# Designing a minibinder for a GYD domain-containing protein

The target is a GYD domain-containing protein from a Gammaproteobacteria bacterium.

Target sequence: MNKFVLFGSYTTEAMRGFIAQPDQNRRVAAEMIAEAVGAELLDFFLTKGEHDFVAVGQGTSSQILAIKMATMSSGALYNLRVLEEVDLAEPAALASKALANYKTPSSLGAK

Starting binder sequence: SPEKERKLREVRERMARQQKERARLLKEAEEKVKRTGGKESALEEVAQVEDLARKSRKRYLAQIAAILNS

Predicted starting complex, target first:
């Protein structure tokens, strides 16, 4: 189970829906889709700028992918991006080994 | 087993967090119903939050049962 951050933008049709019902609570909609796949929503808020919302959730990679597929296929969202929480300890240790053994293009043939 | 105890604690912590958020959402939806004199969209929101609470409890009970049977 990992934390994920999802962010994206509402389509023109979705924006028409906001105009028609300005008091709708998109947190409830986000809770409903997380519940359907067995994931947990930790936070949700609308944003202004390049993207229209941020959601913070917790679940498996498959559950988050299912949410991405469902929400993008609905026609309400576009440019949905997903960031996954990571622990760098093991990757960093592996990267140290790789770096110690990497011969850069500049280093080949030198000395 | 220590592994079962850890898994049960994690499920219970998630249940507690979700119950608090469900209560907040329900209170907000009910206030919207009162403020709007029973607007259809507000009544639907109440129903949606209540359905979330039922589904969540069912899911957590299933998770607890699976841990106990592992």
């Amino acid at each position: 189970m990992n934390k994920f951050v999802l962010f994206g933008s509402y389509t023109t049709e979705a924006m028409r829906g906001f105009i028609a019902q300005p008091d709708q609570n998109r947190r409830v909609a986000a809770e409903m889709i997380a519940e359907a796949v067995g994931a947990e929503l930790l936070d949700f808020f609308l944003t202004k700028g390049e993207h229209d919302f941020v959601a913070v959730g917790q679940g498996t990679s498959s559950q988050i992918l299912a949410i991405k597929m469902a929400t993008m296929s609905s026609g309400a969202l576009y440019n949905l991006r997903v960031l996954e929480e990571v622990d760098l300890a093991e990757p960093a240790a592996l990267a140290s080994k790789a770096l110690a053994n990497y011969k850069t293009p500049s280093s080949l043939g030198a000395k | 087993s220590p592994e079962k105890e850890r898994k049960l604690r994690e499920v219970r912590e998630r249940m507690a967090r979700q119950q608090k958020e469900r209560a907040r959402l329900l209170k907000e939806a009910e206030e919207k119903v009162k403020r709007t004199g029973g607007k259809e969209s507000a009544l639907e929101e109440v129903a949606q939050v209540e359905d979330l609470a039922r589904k969540s409890r069912k899911r957590y009970l299933a998770q607890i049962a699976a841990i106990l049977n592992s």

The structures and binding effects described here all come from computation, and none has been measured.

## Binder helices facing target R27, E31 and M32

Q: I'm curious, is Y60F predicted to hold the target more firmly than the parent sequence, meaning the best design so far?

A: No, just as firmly. Binder position 60, in helix 2, has no lasting contact with the target as either tyrosine or phenylalanine, so the missing hydroxyl has no partner there to lose. Y60 stays.

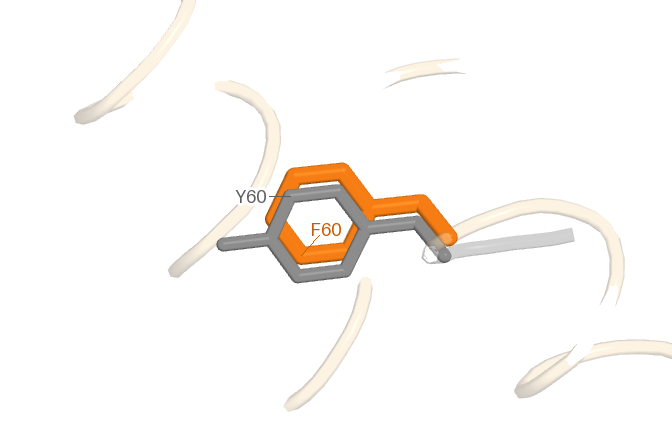
Y60F, with the old side chain gray and the new one orange; target residues, blue in these close-ups, are too distant to appear. Dashes in these pictures mark polar contacts in a single prediction; some don't hold up in repeat predictions, and the text doesn't count them.

Q: Evaluate Q18M+E21T: is it predicted to be a better binder, a worse one, or equivalent?

A: A better binder. In helix 1, binder E21 rests against target R27 and forms a salt bridge with it, but also lies near the negative charge of target E31. Neutral T21 only grazes both. Binder Q18 brushes target E35, whereas M18 has no regular partner, and the backbone of binder S56 loses a hydrogen bond to target E35.

Relief of charge repulsion may outweigh the lost bonds, though neither mutation is tested alone. This design becomes the parent sequence.

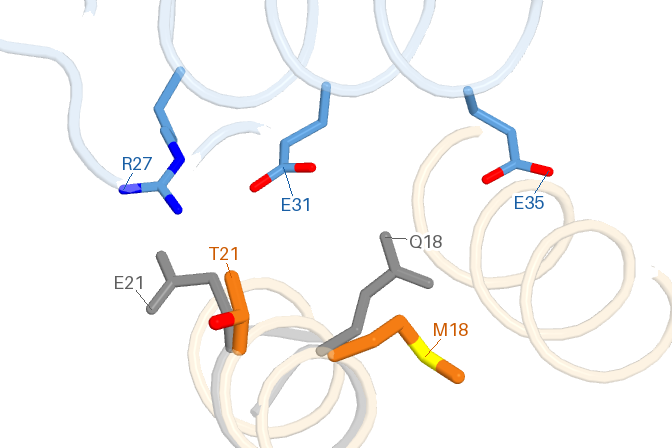
Q18M+E21T beside target R27, E31 and E35.

Q: Could you describe how M15Y is expected to fare against the parent sequence?

A: About equally. Neither methionine nor tyrosine at this helix 1 position keeps in touch with the target. Binder R59 gains a hydrogen bond to the backbone of target E35, with no evident benefit. M15 stays.

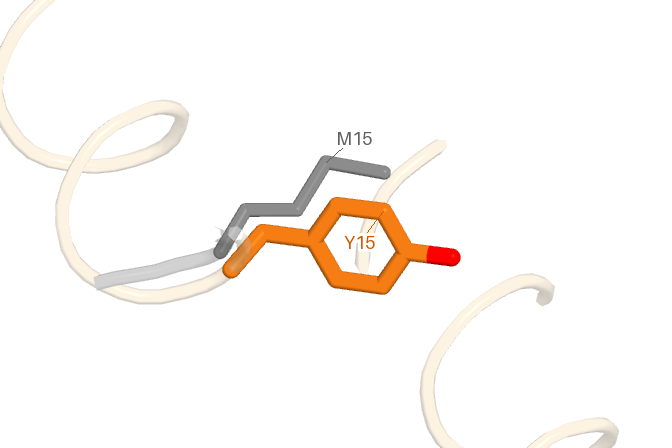
M15Y, with no target residue near enough to draw.

Q: Does Q48E strengthen or weaken the modelled complex?

A: It does neither. Binder Q48, in helix 2, lies against target M32, and E48 does the same. The two side chains are similar in size, which may matter more here than charge. Q48 stays.

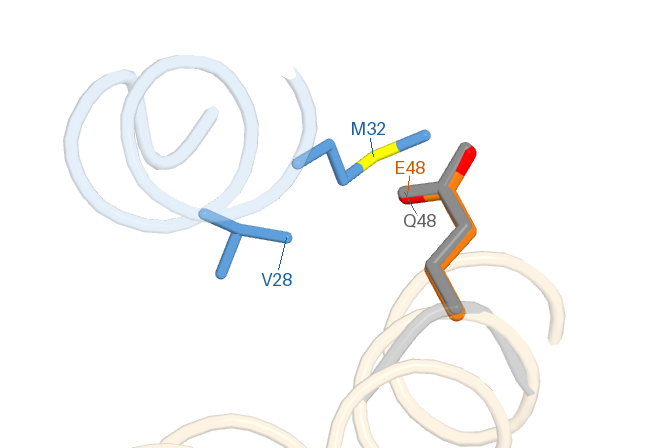
Q48E with target V28 and M32.

## Contacts with target E40, V28 and D23

Q: Is R17H+L25H predicted to bind the target worse?

A: Yes, far worse. Both positions are in helix 1. Binder R17 forms a salt bridge with target E40, which the shorter, mostly neutral histidine loses. Binder L25 nestles against target R27 and V28; H25 touches and hydrogen-bonds to R27 but leaves V28, as does binder V49.

Binder M18 now meets target E40, and binder E45 bonds to target N25. These gains apparently cannot replace the salt bridge and the nonpolar cover over the target's valine. Neither mutation is kept.

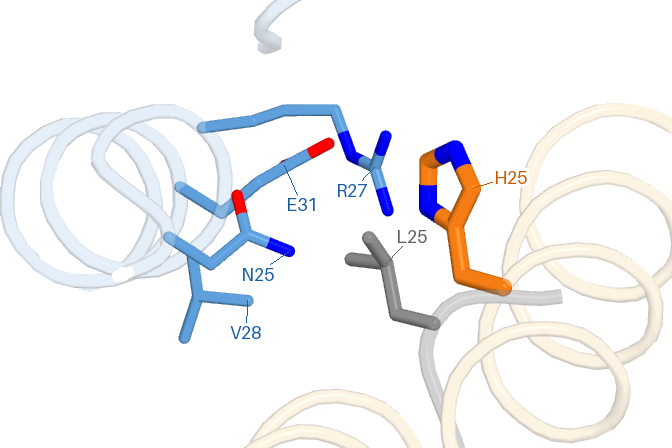
L25H among target N25, R27, V28 and E31.

Q: Would R14I+V49M be expected to grip the target more firmly than the parent sequence?

A: No, far less firmly. In the parent sequence, binder R14 in helix 1 leans on target E40, and binder V49 in helix 2 sits against target V28. The variant has no reliable modelled placement, so its contacts are unknown. Isoleucine removes a positive charge near a glutamate, and methionine may be too long for the valine's space, but either could be responsible. Both are dropped.

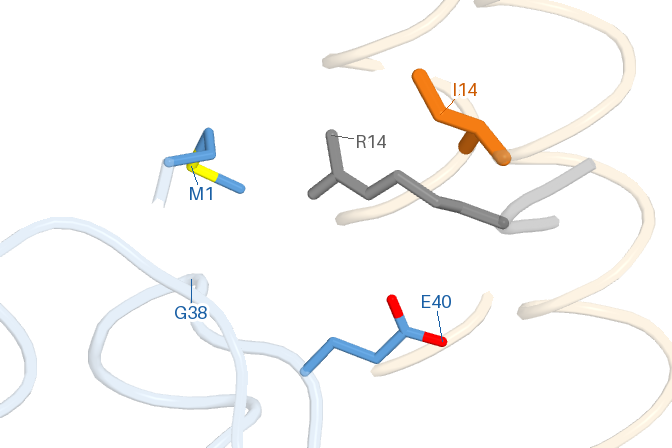
R14I laid onto the earlier design's pose, near target M1, G38 and E40.

Q: How do the predictions rate K32H+E45Q: better, worse or equivalent?

A: Much worse. Binder K32, in helix 1, lies along target D23 and hydrogen-bonds to its backbone. H32 still touches and bonds to that residue, but largely lacks lysine's charge. In helix 2, binder E45 presses against target V28, while Q45 bonds to target N25 instead. Binder L25 also loses contact with target R27.

Once more, a new hydrogen bond seems a poor exchange for packing, although the two mutations cannot be separated. The parent sequence stands.

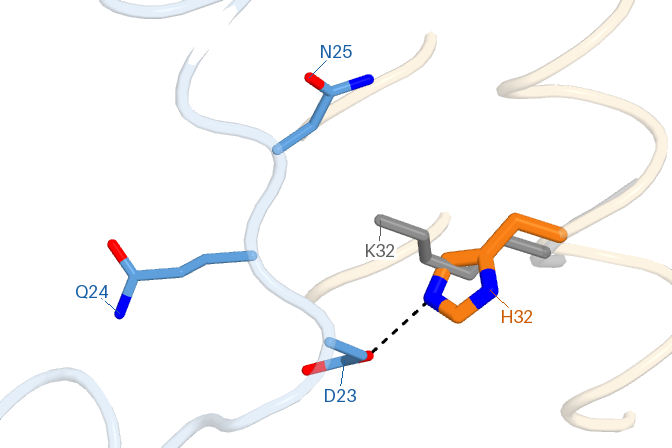
K32H beside target D23, Q24 and N25.

## Around target E31 and E35

Q: How does R22F+K55L fare in the predictions?

A: It fares worse. Binder R22 reaches from helix 1 to form salt bridges with both target E31 and E35, whereas F22 merely rests on E31. In helix 2, binder L55 touches target E35 as K55 does, and binder S56 regains its backbone hydrogen bond to that glutamate.

Removing two positive charges from beside an acidic patch probably accounts for the decline. R22 and K55 stay.

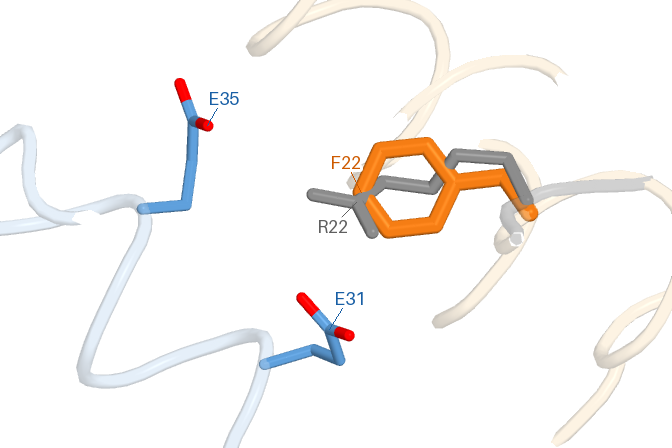
R22F facing target E31 and E35.

Q: Is S56W+R59Y computed to strengthen or weaken the complex?

A: It weakens it greatly. Both mutations are in helix 2. Binder S56 hydrogen-bonds to target E35, while W56 only lies against it. Binder R59 makes a salt bridge with target E35 and contacts target G38; Y59 loses the bridge and hardly reaches the glycine. Binder R22 also loses its salt bridge to target E31.

The rings take away polar partners from the target's carboxylates and may crowd the site too. Neither is carried forward.

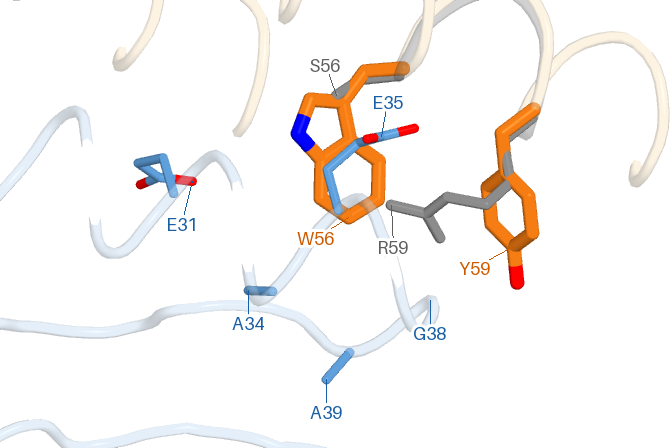
S56W+R59Y near target E31, E35 and G38.

Q: Is S56G going to bind the target worse, according to the model?

A: No, better. The hydrogen bond from binder S56 to target E35 gives way to one from the backbone of G56. Binder R22 now also packs against target E31 and E35, adding to its salt bridges.

Glycine usually costs a helix some stability, but having no side chain here may let the target's glutamate settle closer to helix 2. This becomes the parent sequence, carrying Q18M+E21T+S56G.

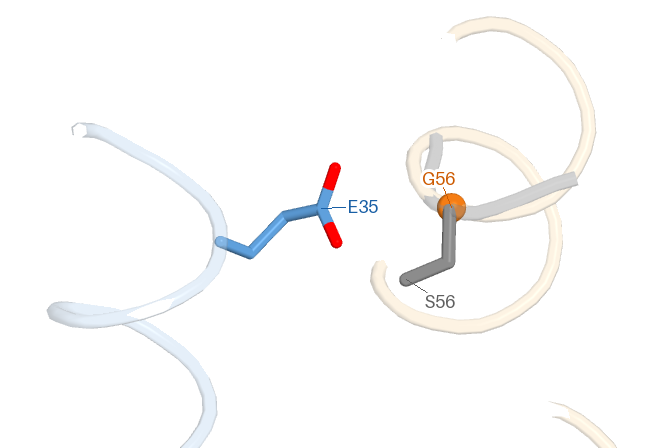
S56G next to target E35.

## Around target V28 and M32

Q: I'm curious whether R17Y+L25F gives firmer predicted binding than the parent sequence. Does it?

A: No, much less firm. Binder Y17 gives up the salt bridge to target E40 and lies on target L42, which binder M18 and T21 now touch as well. Binder F25 keeps leucine's contacts with target R27 and E31 but misses V28. Binder R22 loses its packing on target E31 and E35, and binder Q48 leaves target M32.

The binder seems to shift toward the target's strand at the expense of its hold on the helix. Both mutations are discarded.

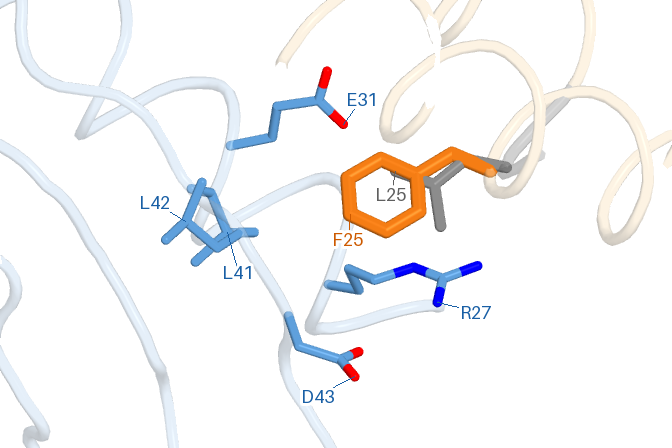
L25F, with the old binder laid onto the new pose, near target R27, E31 and L42.

Q: Evaluate E45A: better, worse or equivalent in predicted binding?

A: Far worse. Binder E45 packs against target V28, presumably through the carbon atoms of its side chain, and alanine appears too short to do so. As a lone mutation, it shows that position 45 matters, although the lost contact may not explain so large a drop. E45 stays.

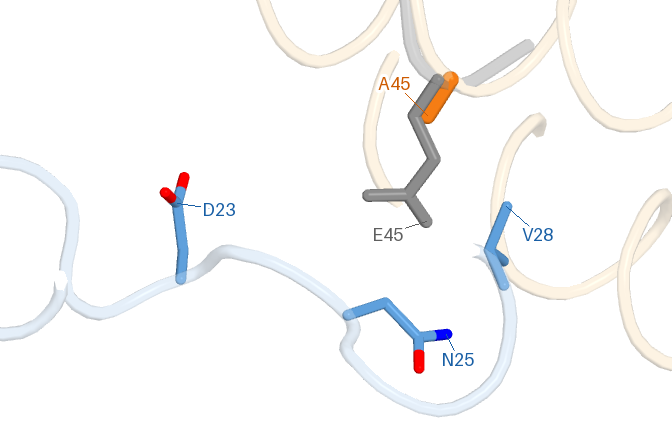
E45A with target D23, N25 and V28.

Q: Could you say briefly how L25V+L52Y is expected to fare?

A: It fares far worse. Binder L25 covers target R27, V28 and E31, while binder L52, in helix 2, covers target E31, M32 and E35. The model cannot place the variant on the target with confidence. Valine may leave a gap and tyrosine may overfill its space, but their separate effects are unknown. Both leucines stay.

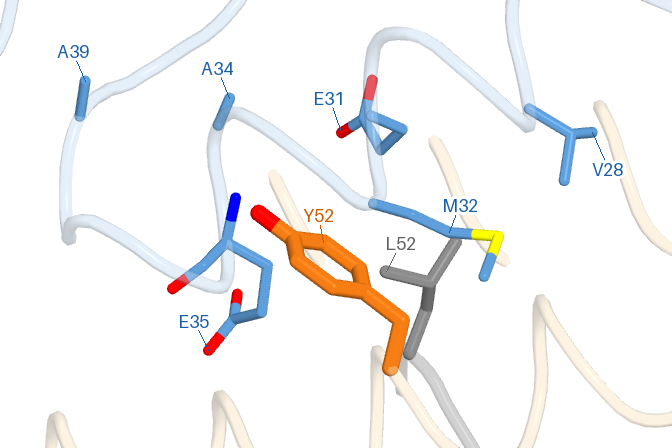
L52Y laid onto the earlier design's pose, near target E31, M32 and E35.

Q: Does E45R+V49T make the predicted complex stronger or weaker?

A: Much weaker. Binder E45 and V49, a turn apart in helix 2, both touch target V28, and the variant yields no dependable binding arrangement. Arginine reverses the charge and adds length, while threonine swaps one of valine's methyl groups for a hydroxyl. Either might disturb the fit around the target's nonpolar valine. Neither is kept.

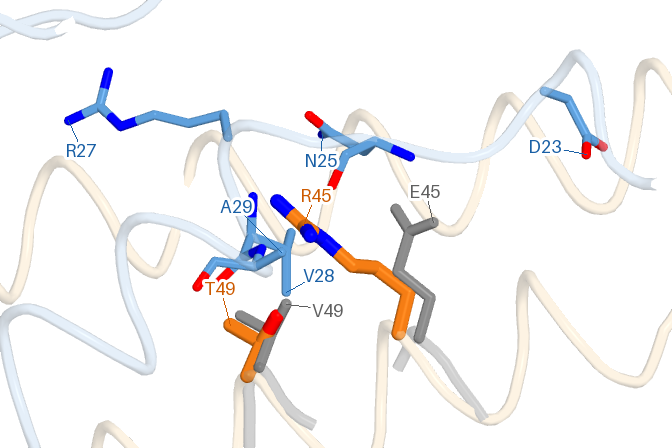
E45R+V49T laid onto the earlier design's pose, around target N25, R27 and V28.

## Near target E40, R27 and D23

Q: Is R14H expected to bind the target worse?

A: Yes, worse. In the current parent sequence, binder R14 only skims target M1 and E40. H14 skims those and target Q58, so the contacts do little to explain the result. Arginine's charge may attract the target's glutamate even without a salt bridge. R14 stays.

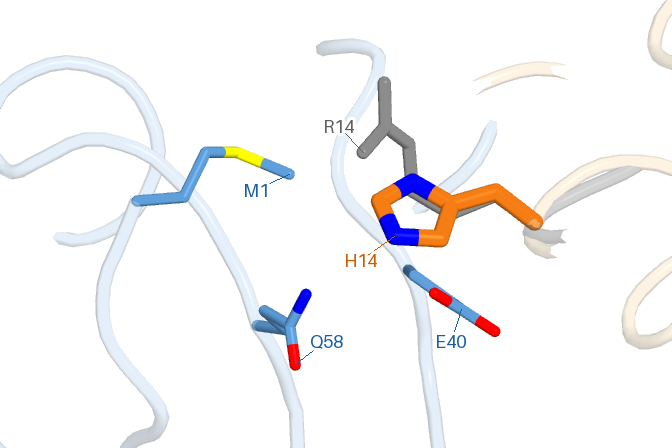
R14H near target M1, E40 and Q58.

Q: Does the model have K7Q+R24E holding the target more firmly than the parent sequence?

A: No, about as firmly. Both sites are in helix 1, and binder position 7 makes no sustained contact with either side chain. Binder R24 lies near the like charge of target R27; E24 removes that pairing but finds no stable partner. Binder R22 loses its packing on target E31. Any relief of repulsion seems small or offset, and the parent sequence is unchanged.

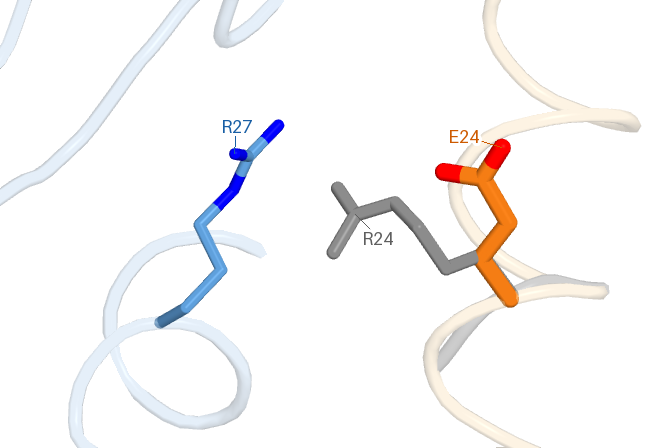
R24E with target R27.

Q: Is K39N a better, worse or equivalent binder in the predictions?

A: Equivalent. Binder K39, in the loop between the helices, forms a salt bridge with target D23, and N39 has no consistent contact. The bridge evidently adds little, perhaps because water competes well for charges on a loop. K39 stays.

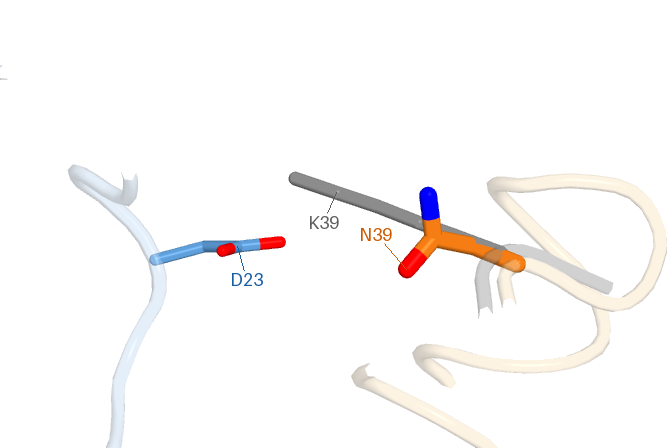
K39N beside target D23.

## From target D23 to E35

Q: How is L25S+K32D predicted to fare against the parent sequence?

A: It fares much worse. The variant has no trustworthy modelled position on the target, so any explanation rests on the old contacts. Small, polar serine is unlikely to replace binder L25 against target R27, V28 and E31. Aspartate puts a negative charge where binder K32 meets the negative target D23. Both could contribute, and both are dropped.

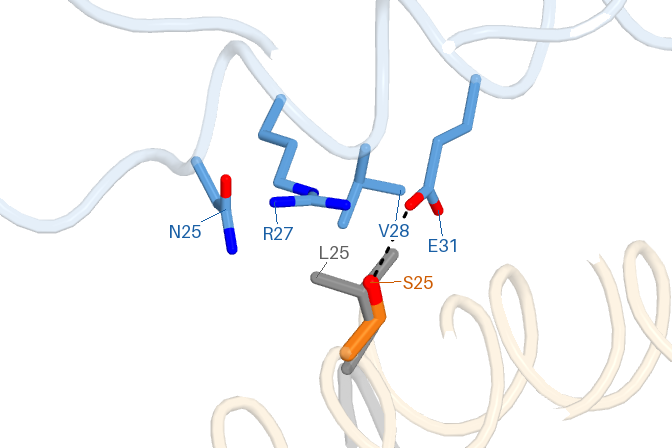
L25S with target N25, R27, V28 and E31.

Q: Should we expect K55R+G56L to strengthen or weaken the complex?

A: To weaken it greatly. Binder R55 keeps lysine's contact with target E35 and adds a salt bridge, and binder R59 gains a hydrogen bond to that residue's backbone. But binder L56 lies against target E35 without glycine's backbone hydrogen bond. Binder R22 loses its packing on both target glutamates and its salt bridge to E31.

Bulk at position 56 is the likelier cause, in keeping with the tryptophan and glycine designs, although leucine is not tested alone. Neither mutation is kept.

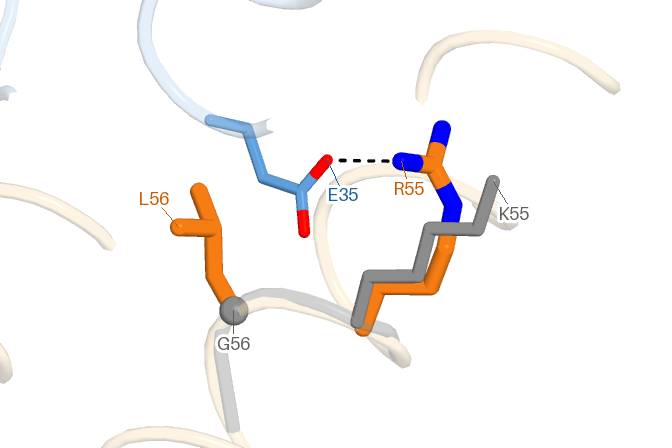
K55R+G56L around target E35.

## The whole interface

The best design overall carries Q18M+E21T+S56G. It is predicted to bind far better than the starting binder, and its interface is modelled with confidence.

Final binder sequence: SPEKERKLREVRERMARMQKTRARLLKEAEEKVKRTGGKESALEEVAQVEDLARKGRKRYLAQIAAILNS

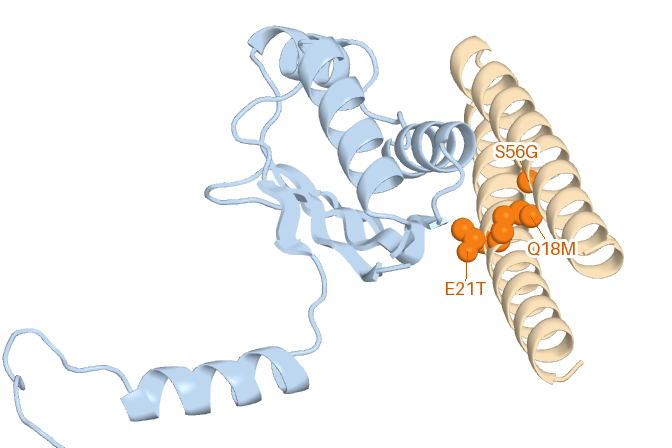
The final complex, with the target pale blue, the binder pale orange and the side chains that differ from the start as orange spheres.

Q: What does this target want from a binder?

A: The predictions favor close packing along the target helix that bears V28 and M32. Binder L25, V49 and L52 provide medium-sized nonpolar side chains there, joined by E45, which alanine cannot replace. Every design that changes one of these four is predicted to bind far worse, though only position 45 is tested alone.

Around target E31 and E35, the predictions favor positive partners, chiefly binder R22 and R59, with K55 alongside. Glycine is preferred at binder position 56, where its backbone bonds to target E35. A neutral residue at binder position 21, near target E31, also appears suitable, on the evidence of a paired mutation.

Toward the ends of the interface, they favor keeping binder R14 and R17 near target E40, and probably binder K32 against target D23. Binder positions 7, 15, 24, 39, 48 and 60 tolerate the substitutions tried.

The changes to avoid, by these predictions, are bulk at binder position 56, aromatic rings in place of the salt-bridging arginines, and anything that uncovers target V28, even when it brings a new hydrogen bond.